# Shaping a minibinder for enterobactin synthase component D

The target is enterobactin synthase component D from Escherichia coli.

Target sequence: MKTTHTSLPFAGHTLHFVEFDPANFCEQDLLWLPHYAQLQHAGRKRKTEHLAGRIAAVYALREYGYKCVPAIGELRQPVWPAEVYGSISHCGTTALAVVSRQPIGIDIEEIFSVQTARELTDNIITPAEHERLADCGLAFSLALTLAFSAKESAFKASEIQTDAGFLDYQIISWNKQQVIIHRENEMFAVHWQIKEKIVITLCQHD

Starting binder sequence: MTKKEKLVEVLKQFQGSDDIQALVDAVDKFIDEQEAEFESSEISSFLFKLGFTSLEVLKISKILNN

Here is the predicted structure of the unmutated complex.
Amino acid sequence: MKTTHTSLPFAGHTLHFVEFDPANFCEQDLLWLPHYAQLQHAGRKRKTEHLAGRIAAVYALREYGYKCVPAIGELRQPVWPAEVYGSISHCGTTALAVVSRQPIGIDIEEIFSVQTARELTDNIITPAEHERLADCGLAFSLALTLAFSAKESAFKASEIQTDAGFLDYQIISWNKQQVIIHRENEMFAVHWQIKEKIVITLCQHD
Amino acid sequence: MTKKEKLVEVLKQFQGSDDIQALVDAVDKFIDEQEAEFESSEISSFLFKLGFTSLEVLKISKILNN
């Protein structure tokens, strides 16, 4: 499978992007993964996304001197080496990974269509958040995509098992660089950027 | 039936199920067999319409992004 790696400094971290071409995928490409046997029954889309995500993760891990490929955990989560944390996300034909010494979550999303945004509004944000986001100066589809992605990144960065869903992660303020999310007694600073039709969010816990 | 409607029928099989991994496996298999293209946000919309909880949708979305 053809891939192109790039990196980008963001919010004090290095984001590792892998652009991939699913049309060039063949089953033998999976042999790059030590855990390839666990993917033999997965669909082609899952195989290509997983491979690209793990390639991005390997680039991110090299930053910390690791040469391993993250395994698949019992809940399908990536298994990171001791003393580091990481997060993987993908959207379309782009995979993104980051590694940190602190718990971290990243998310990459295509900006919602008007119809998708309309359908998701009440599931992602409360009426109070809707009012706050109405004044942010962003088109609503973009603002809602940012809310969705920011809450995903905060959820992924959280170390504590919780029953909190999208509506329990409350956006309480925002600015040009970050969104502040409150959940119970925890605060999350979620950094965000927009690139073309893509929203990228990053949350480091603590 | 449209690919959207067929995927919704697949997701209905998991209403009330605790087995998120089986749901993700079924979605993955469906996408491959039907050569379907759905973003995770579209799948989240379908799950919400089927009455999945906000927490379930977060967990499913996290797995689909990994």
């Amino acid at each position: 499978m053809k891939t192109t790696h790039t990196s980008l400094p963001f919010a004090g971290h290095t984001l590792h992007f892998v652009e991939f071409d699913p049309a060039n995928f063949c089953e033998q490409d999976l042999l790059w993964l030590p855990h390839y046997a666990q993917l033999q029954h997965a669909g082609r889309k899952r195989k290509t996304e997983h491979l690209a995500g793990r390639i991005a993760a390997v680039y991110a891990l090299r930053e910390y001197g690791y040469k391993c490929v993250p395994a698949i955990g019992e809940l399908r989560q990536p298994v990171w080496p001791a003393e580091v944390y990481g997060s993987i996300s993908h959207c379309g034909t782009t995979a993104l990974a980051v590694v940190s010494r602190q718990p971290i979550g990243i998310d990459i999303e295509e900006i919602f269509s008007v119809q998708t945004a309309r359908e998701l509004t009440d599931n992602i944000i409360t009426p109070a958040e809707h009012e706050r986001l109405a004044d942010c100066g962003l088109a609503f589809s973009l603002a809602l995509t940012l809310a969705f992605s920011a809450k995903e990144s905060a959820f992924k960065a959280s170390e504590i098992q919780t029953d909190a869903g999208f509506l329990d992660y409350q956006i309480i303020s925002w600015n040009k660089q970050q969104v502040i999310i409150h959940r119970e007694n925890e605060m999350f600073a979620v950094h965000w950027q927009i690139k073309e039709k893509i929203v990228i969010t990053l949350c480091q816990h603590d | 039936m449209t690919k959207k409607e067929k995927l919704v029928e697949v997701l209905k099989q998991f209403q009330g199920s605790d087995d998120i991994q089986a749901l993700v496996d079924a979605v993955d298999k469906f996408i491959d067999e039907q050569e379907a293209e759905f973003e995770s946000s579209e799948i989240s919309s379908f799950l919400f319409k089927l009455g999945f909880t906000s927490l379930e949708v977060l967990k499913i979305s996290k797995i689909l992004n990994n």

Nothing here is measured in the lab; every structure and every effect on binding is a computed prediction.

## 1. E39P

Q: Is the binder's E39P mutant worse at binding than the starting design?

A: No, it is predicted to be equivalent. E39, in a binder loop, sits near the like charge of target E110. Proline removes that pairing and only grazes E110, while binder S40 gains a hydrogen bond to target E109. The repulsion apparently costs little, and the starting design remains the current lead.

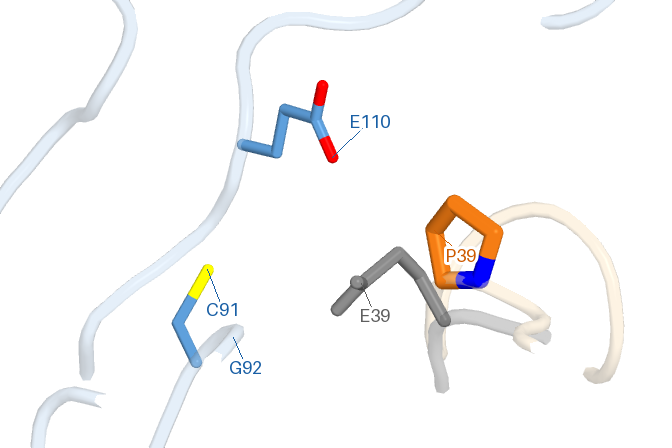
E39P beside target C91, G92 and E110, with the old side chain in gray, the new one in orange and target residues in blue. In every panel, a dashed line is a polar contact in that particular model; the text follows the consensus of the predictions, so the two can differ.

## 2. E39Y

Q: E39Y: keep or toss?

A: Either, since predicted binding hardly moves. Tyrosine also removes the negative charge near target E110, but this mutant cannot be placed reliably, so contacts offer no explanation. The current lead retains E39.

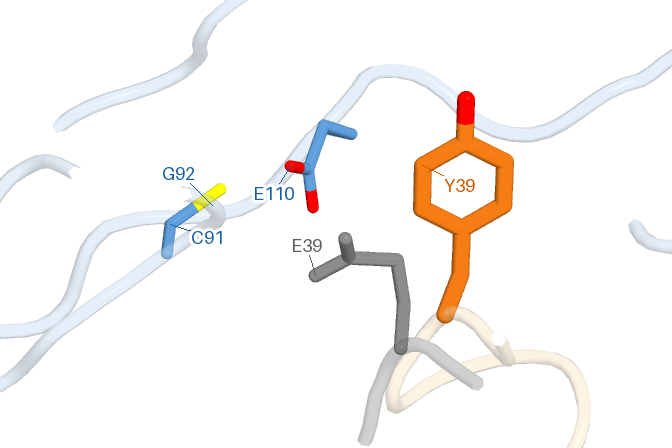
E39Y with target C91, G92 and E110.

## 3. S54T

Q: Does S54T strengthen binding?

A: Yes, predicted binding improves, and this mutant becomes the current lead. In binder helix 4, S54 rests against target G165 and hydrogen-bonds to the backbone of target F166. Threonine preserves both interactions and also packs against target F166 and L167. Its extra methyl group probably fills space along this loop without sacrificing the hydroxyl.

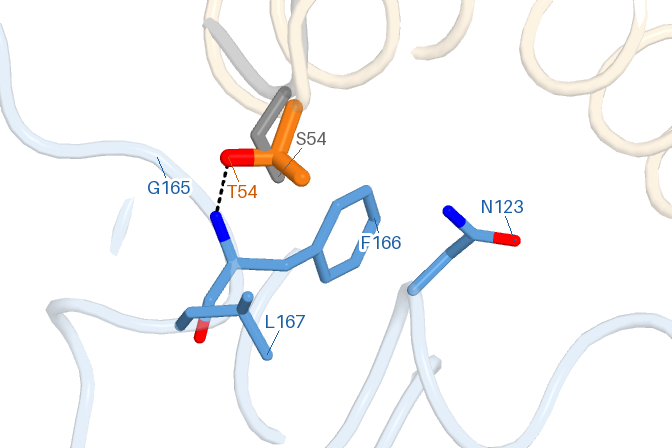
S54T with target N123, G165, F166 and L167.

## 4. Q34F

Q: Say we put Q34F into the binder. Gain, loss, or no real change?

A: A large predicted loss, so Q34 stays. This glutamine in binder helix 2 has no consistent contact with the target, and the phenylalanine mutant has no dependable bound arrangement. The contacts leave the loss unexplained.

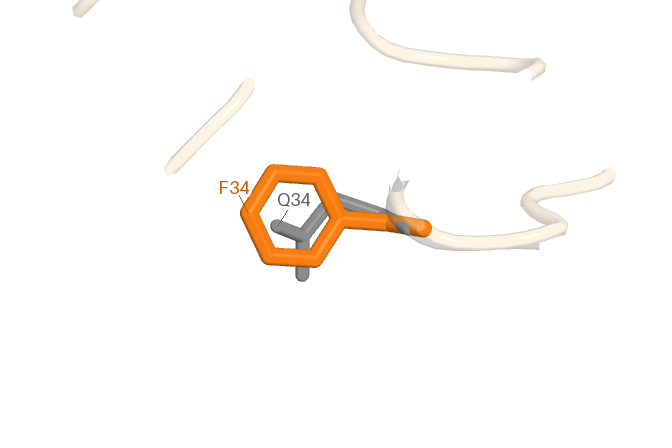
Q34F, with the old binder overlaid on the new pose and no target residue near enough to draw.

## 5. L58N

Q: Would L58N make the binder better?

A: Probably not; predicted binding looks unchanged, and leucine stays. L58, in binder helix 4, nestles against target E152, F155, G165 and F166. Asparagine holds on to just the aromatic partners, while binder K59 gains a salt bridge to target D163. Because asparagine branches at the same carbon as leucine, shape may explain why it is tolerated.

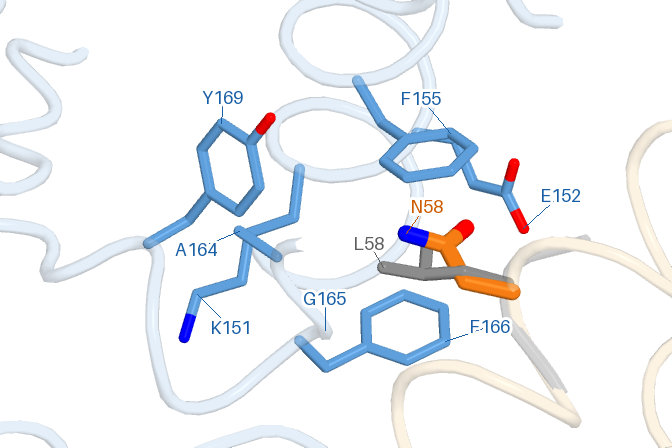
L58N with target residues including E152, F155, G165 and F166.

## 6. L58V

Q: Is the L58V mutant worse at binding than the current lead?

A: Yes, it is predicted to be far worse and is dropped. Leucine's packing around target F155 and F166 gives way to an uncertain placement. Valine is shorter, branches next to the backbone and is less comfortable in a helix. Since asparagine is tolerated, geometry seems to matter more here than hydrophobicity alone.

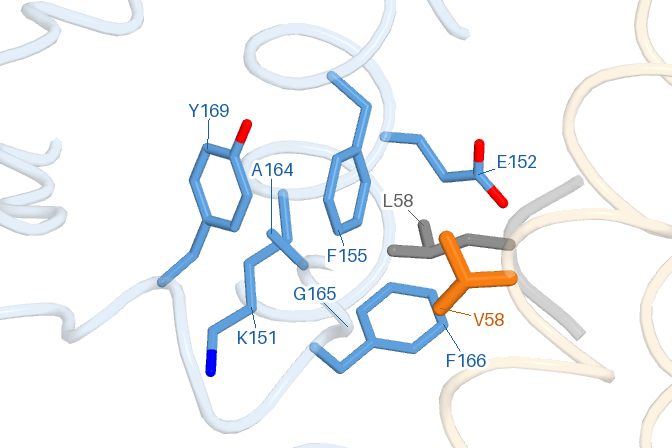
L58V with target residues including E152, F155, F166 and Y169.

## 7. L58F, I63R and N65R

Q: L58F, I63R and N65R together: keep or toss?

A: Toss; modelled binding worsens. All three lie in binder helix 4. F58 adds target K151 and Y169 to leucine's partners, position 63 shifts from target R76 to L75, and R65 adds salt bridges to target D107 and E109.

However, binder T54 loses its hydrogen bond and packing with target F166, and binder K62 leaves target F155. The larger side chains may disturb their neighbors, though no single replacement can be blamed.

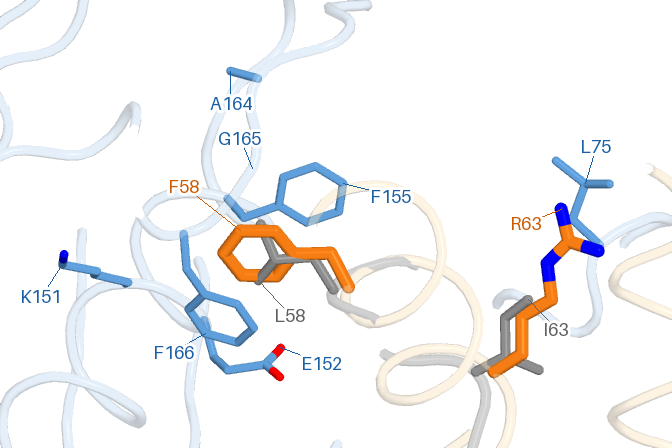
L58F and I63R with target residues including L75, K151, F155 and F166.

## 8. I31Q, T54W and L55R

Q: Do I31Q, T54W and L55R together strengthen binding?

A: No, predicted binding gets much weaker, and none is kept. In the current lead, I31 meets target K45, T54 lies along target G165 to L167, and L55 touches target D163 and A164. The mutant's contacts cannot be read reliably. Tryptophan may be too bulky for threonine's place, but its effect is not isolated.

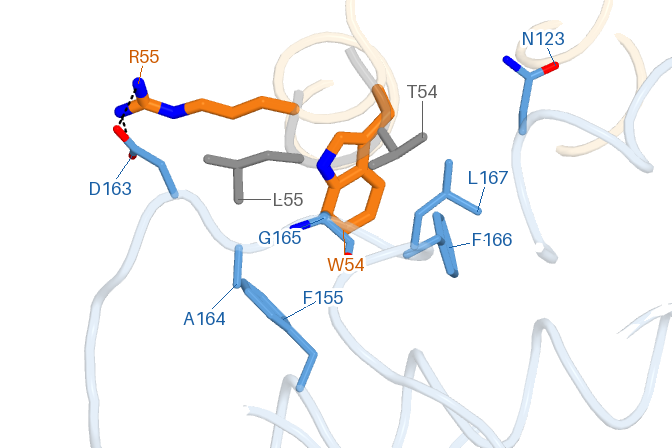
T54W and L55R with target N123, F155 and D163 through L167.

## 9. V57I

Q: Suppose the binder carries V57I. Gain, loss, or no real change?

A: A large computed loss, so valine stays. V57, in binder helix 4, leans on target F166, whereas the isoleucine mutant finds no convincing placement. Isoleucine is only one carbon larger, which suggests there is little spare room here.

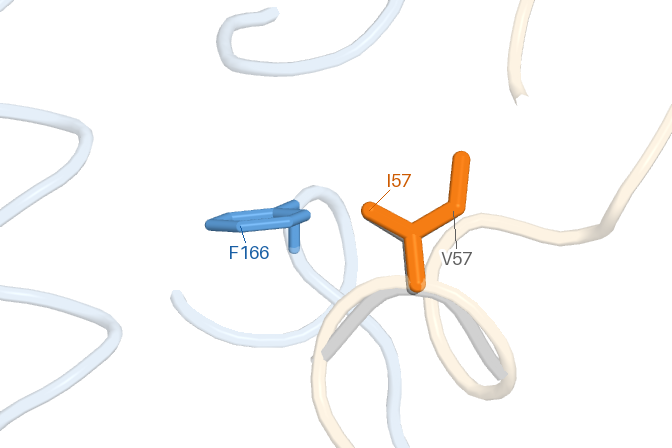
V57I beside target F166.

## 10. D25W, S45P and L55F

Q: Would D25W, S45P and L55F make the binder better?

A: Probably not; the prediction is far worse, and all three are discarded. Binder D25 forms a salt bridge with target R76, binder S45 hydrogen-bonds to target E119, and binder L55 meets target D163 and A164. No trustworthy arrangement emerges for the mutant. Tryptophan cannot form the salt bridge and proline may distort binder helix 3, but any of the three could contribute.

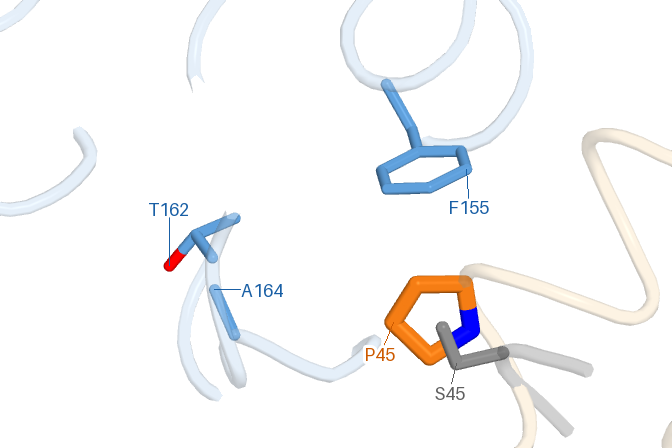
S45P with target F155, T162 and A164, the old binder overlaid on the new pose.

## 11. D25W, T54L and K59M

Q: Does the mutant with D25W, T54L and K59M bind worse than the current lead?

A: Yes, much worse in the prediction, so it is set aside. Its position on the target is unresolved. The binder gives up the charge at D25 that pairs with target R76, the compact T54 beside target F166, and K59, which only brushes target F155. D25W appears in both this mutant and the previous one, but always in company, so its role is uncertain.

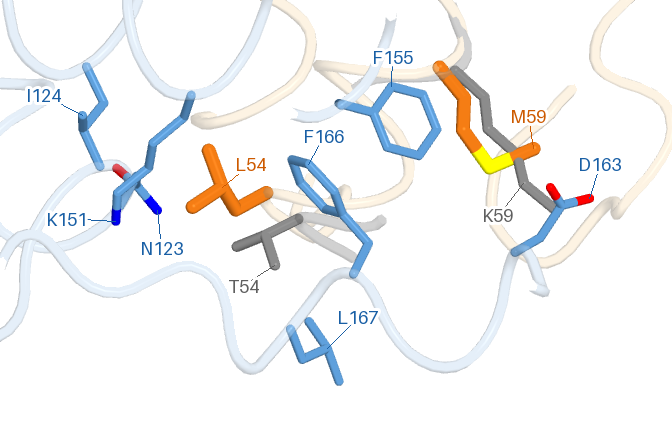
T54L and K59M with target residues including N123, F155, D163 and F166.

## 12. D28G

Q: D28G: keep or toss, as far as binding goes?

A: Toss; binding is expected to weaken. D28, in binder helix 2, forms salt bridges with target R46 and R76. Glycine makes no lasting contact, and the binder sits differently on the target. Both the missing charge and glycine's tendency to loosen helices could be responsible.

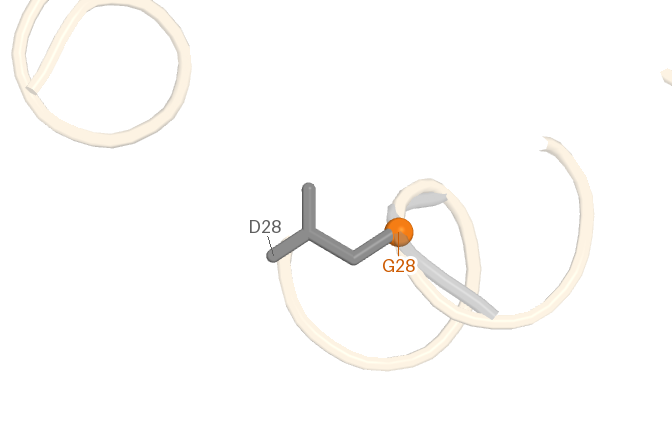
D28G, with the old binder superimposed on the new pose and no target residue within drawing range.

## 13. K3N, I31V and L55E

Q: Do K3N, I31V and L55E together strengthen binding?

A: Yes, predicted binding is much stronger, and all three enter the current lead. Position 3, in binder helix 1, has no regular target partner before or after, and V31 touches target K45 just as isoleucine does. E55 retains the contacts with target D163 and A164 and adds G165, despite the like charge of nearby target D168.

Binder L58 also reaches target Y169, and binder K59 forms a salt bridge with target D163. Better seating of helix 4 on this loop is plausible, but the credit belongs to the set.

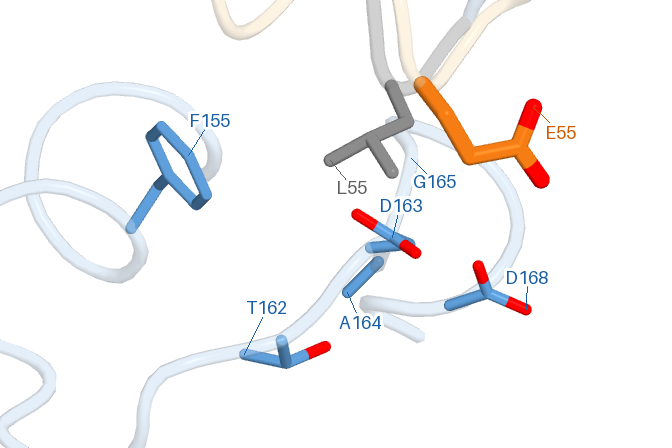
L55E with target residues including D163, A164, G165 and D168.

## 14. S44F, S61K and N65G

Q: Say we introduce S44F, S61K and N65G. Gain, loss, or no real change?

A: No real change is predicted, and none is carried forward. F44, in binder helix 3, settles against target F148, which serine only skims. In helix 4, K61 trades serine's hydrogen bond with target E152 for salt bridges to target D107 and E109. Position 65 swaps a hydrogen bond to target D107 for a backbone one to target H90. Losses elsewhere, including binder F48's contact with target I124, may offset the additions.

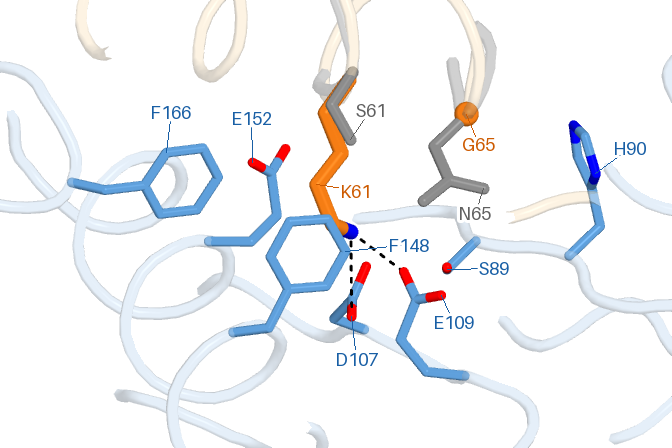
S61K and N65G with target residues including H90, D107, E109 and E152.

## 15. K62F

Q: Would K62F make the binder better?

A: Probably, yes; computed binding improves, and F62 joins the current lead. In binder helix 4, K62 lies against target F155 and K156. Phenylalanine keeps both and extends to target Q77 and I160, although binder K59 loses its salt bridge to target D163. A neutral ring likely suits this partly hydrophobic patch better than a positive charge beside target K156.

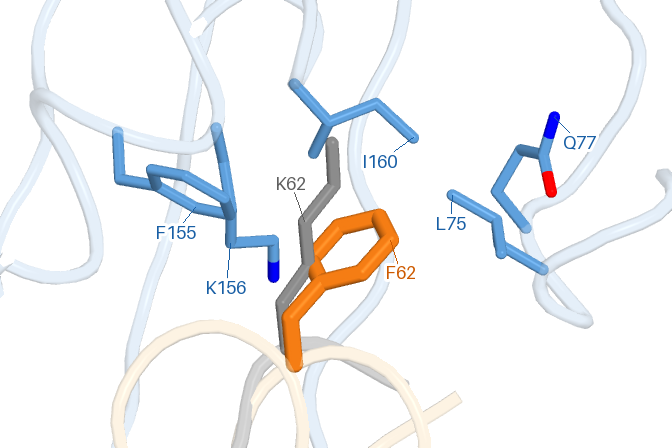
K62F with target L75, Q77, F155, K156 and I160.

## 16. L58K

Q: Is the L58K mutant a poorer binder than the current lead?

A: Yes, it is predicted to be far poorer, so L58 remains. Lysine forms a salt bridge with target E152 but loses leucine's contact with target Y169. Binder S45, F48 and T54 also lose packing against target L120, I124 and G165, respectively. Neutral asparagine is tolerated here in an earlier lead, so burying a long, charged side chain may cost more than the salt bridge repays.

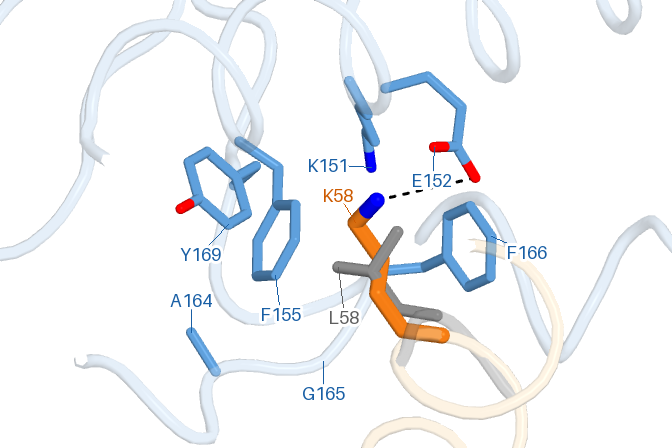
L58K with target residues including E152, F155, F166 and Y169.

## 17. E55Y

Q: E55Y: keep or toss?

A: Toss, though predicted binding slips only slightly. Binder E55 fits against target D163, A164 and G165, while tyrosine makes only glancing contact with them. The looser fit may outweigh any relief from removing a negative charge near target D168.

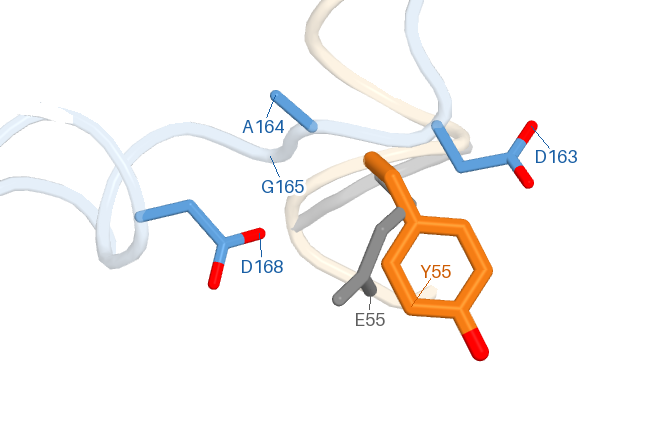
E55Y with target D163, A164, G165 and D168.

## 18. V24Y

Q: Does V24Y strengthen binding?

A: No, modelled binding stays about the same, and the current lead keeps valine. V24, in binder helix 2, scarcely reaches target R76. Tyrosine packs against and hydrogen-bonds to target R46 and R76, but binder D28 loses its salt bridge to the latter. The mutant seems to exchange one way of holding these arginines for another.

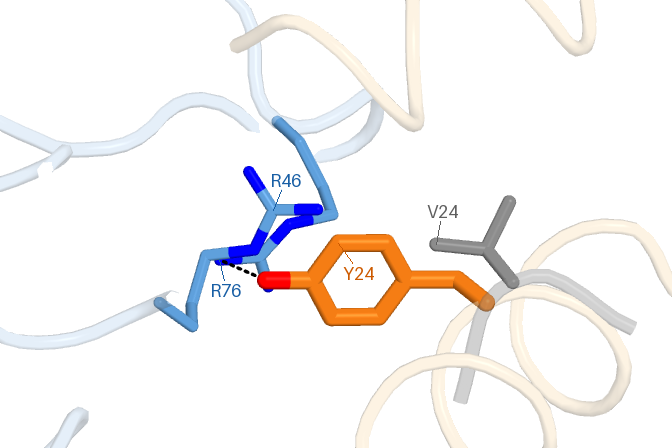
V24Y with target R46 and R76.

## 19. N66D

Q: Say we build N66D into the binder. Gain, loss, or no real change?

A: No real change in predicted binding, so N66 stays. At the binder's C-terminus, asparagine touches target R76 and Q77, and its backbone hydrogen-bonds to target R46. Aspartate instead meets target P78 and forms a salt bridge with target K156, apparently an even trade.

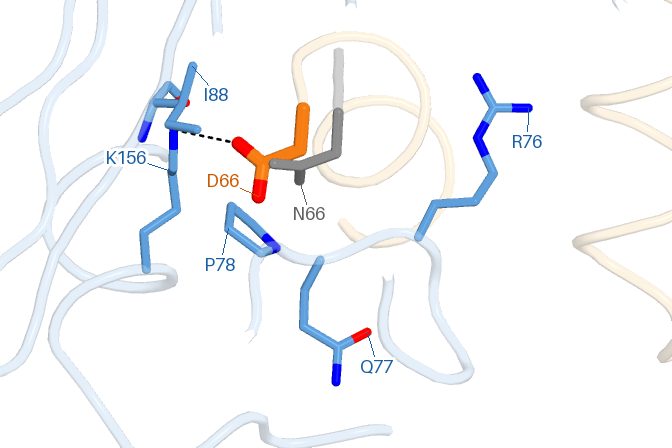
N66D with target R76, Q77, P78, I88 and K156.

## What this target wants from a binder

The best design overall carries K3N, I31V, S54T, L55E and K62F, and is predicted to bind far better than the starting design.

Final binder sequence: MTNKEKLVEVLKQFQGSDDIQALVDAVDKFVDEQEAEFESSEISSFLFKLGFTTEEVLKISFILNN

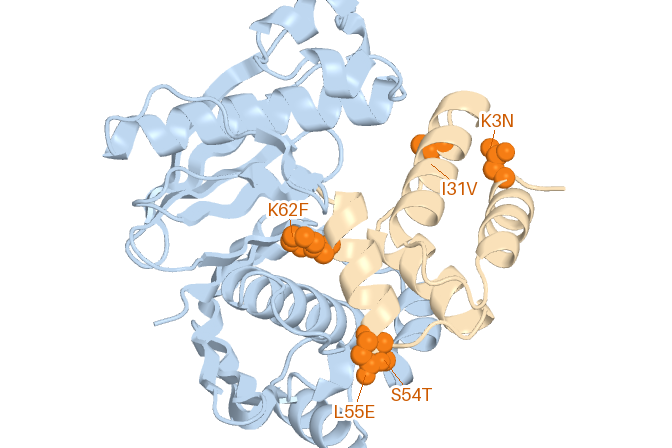
The whole final complex, with the target in pale blue, the binder in pale orange and side chains that differ from the start as orange spheres.

The predictions favor a close fit between binder helix 4 and the target surface around F155 and the loop from D163 to Y169. On the binder, that means threonine at 54, valine at 57, leucine at 58 (with asparagine tolerated) and an aromatic ring at 62. Glutamate at 55 arrives as part of a favorable set and has a slight edge over tyrosine.

Two other helices support this fit in the confidently modelled final interface. In helix 3, F48 supplies a hydrophobic ring for target L120, I124 and F166, while the binder's S45 hydroxyl and K49 charge engage target E119. In helix 2, acidic D28 pairs with target R76, V31 rests on target K45, and D32 hydrogen-bonds to the backbone of target R44. Of these binder positions, only 28 is varied alone.

The predictions argue against valine or lysine at binder position 58, isoleucine at 57, glycine at 28 and phenylalanine at 34. They show no net reward for removing the charge at 39, or for the mutants that add polar contacts at 24, 61 and 66. They tend to favor replacements that extend packing while keeping the residue's existing partners, provided its neighbors also keep their hold around target F155 and F166.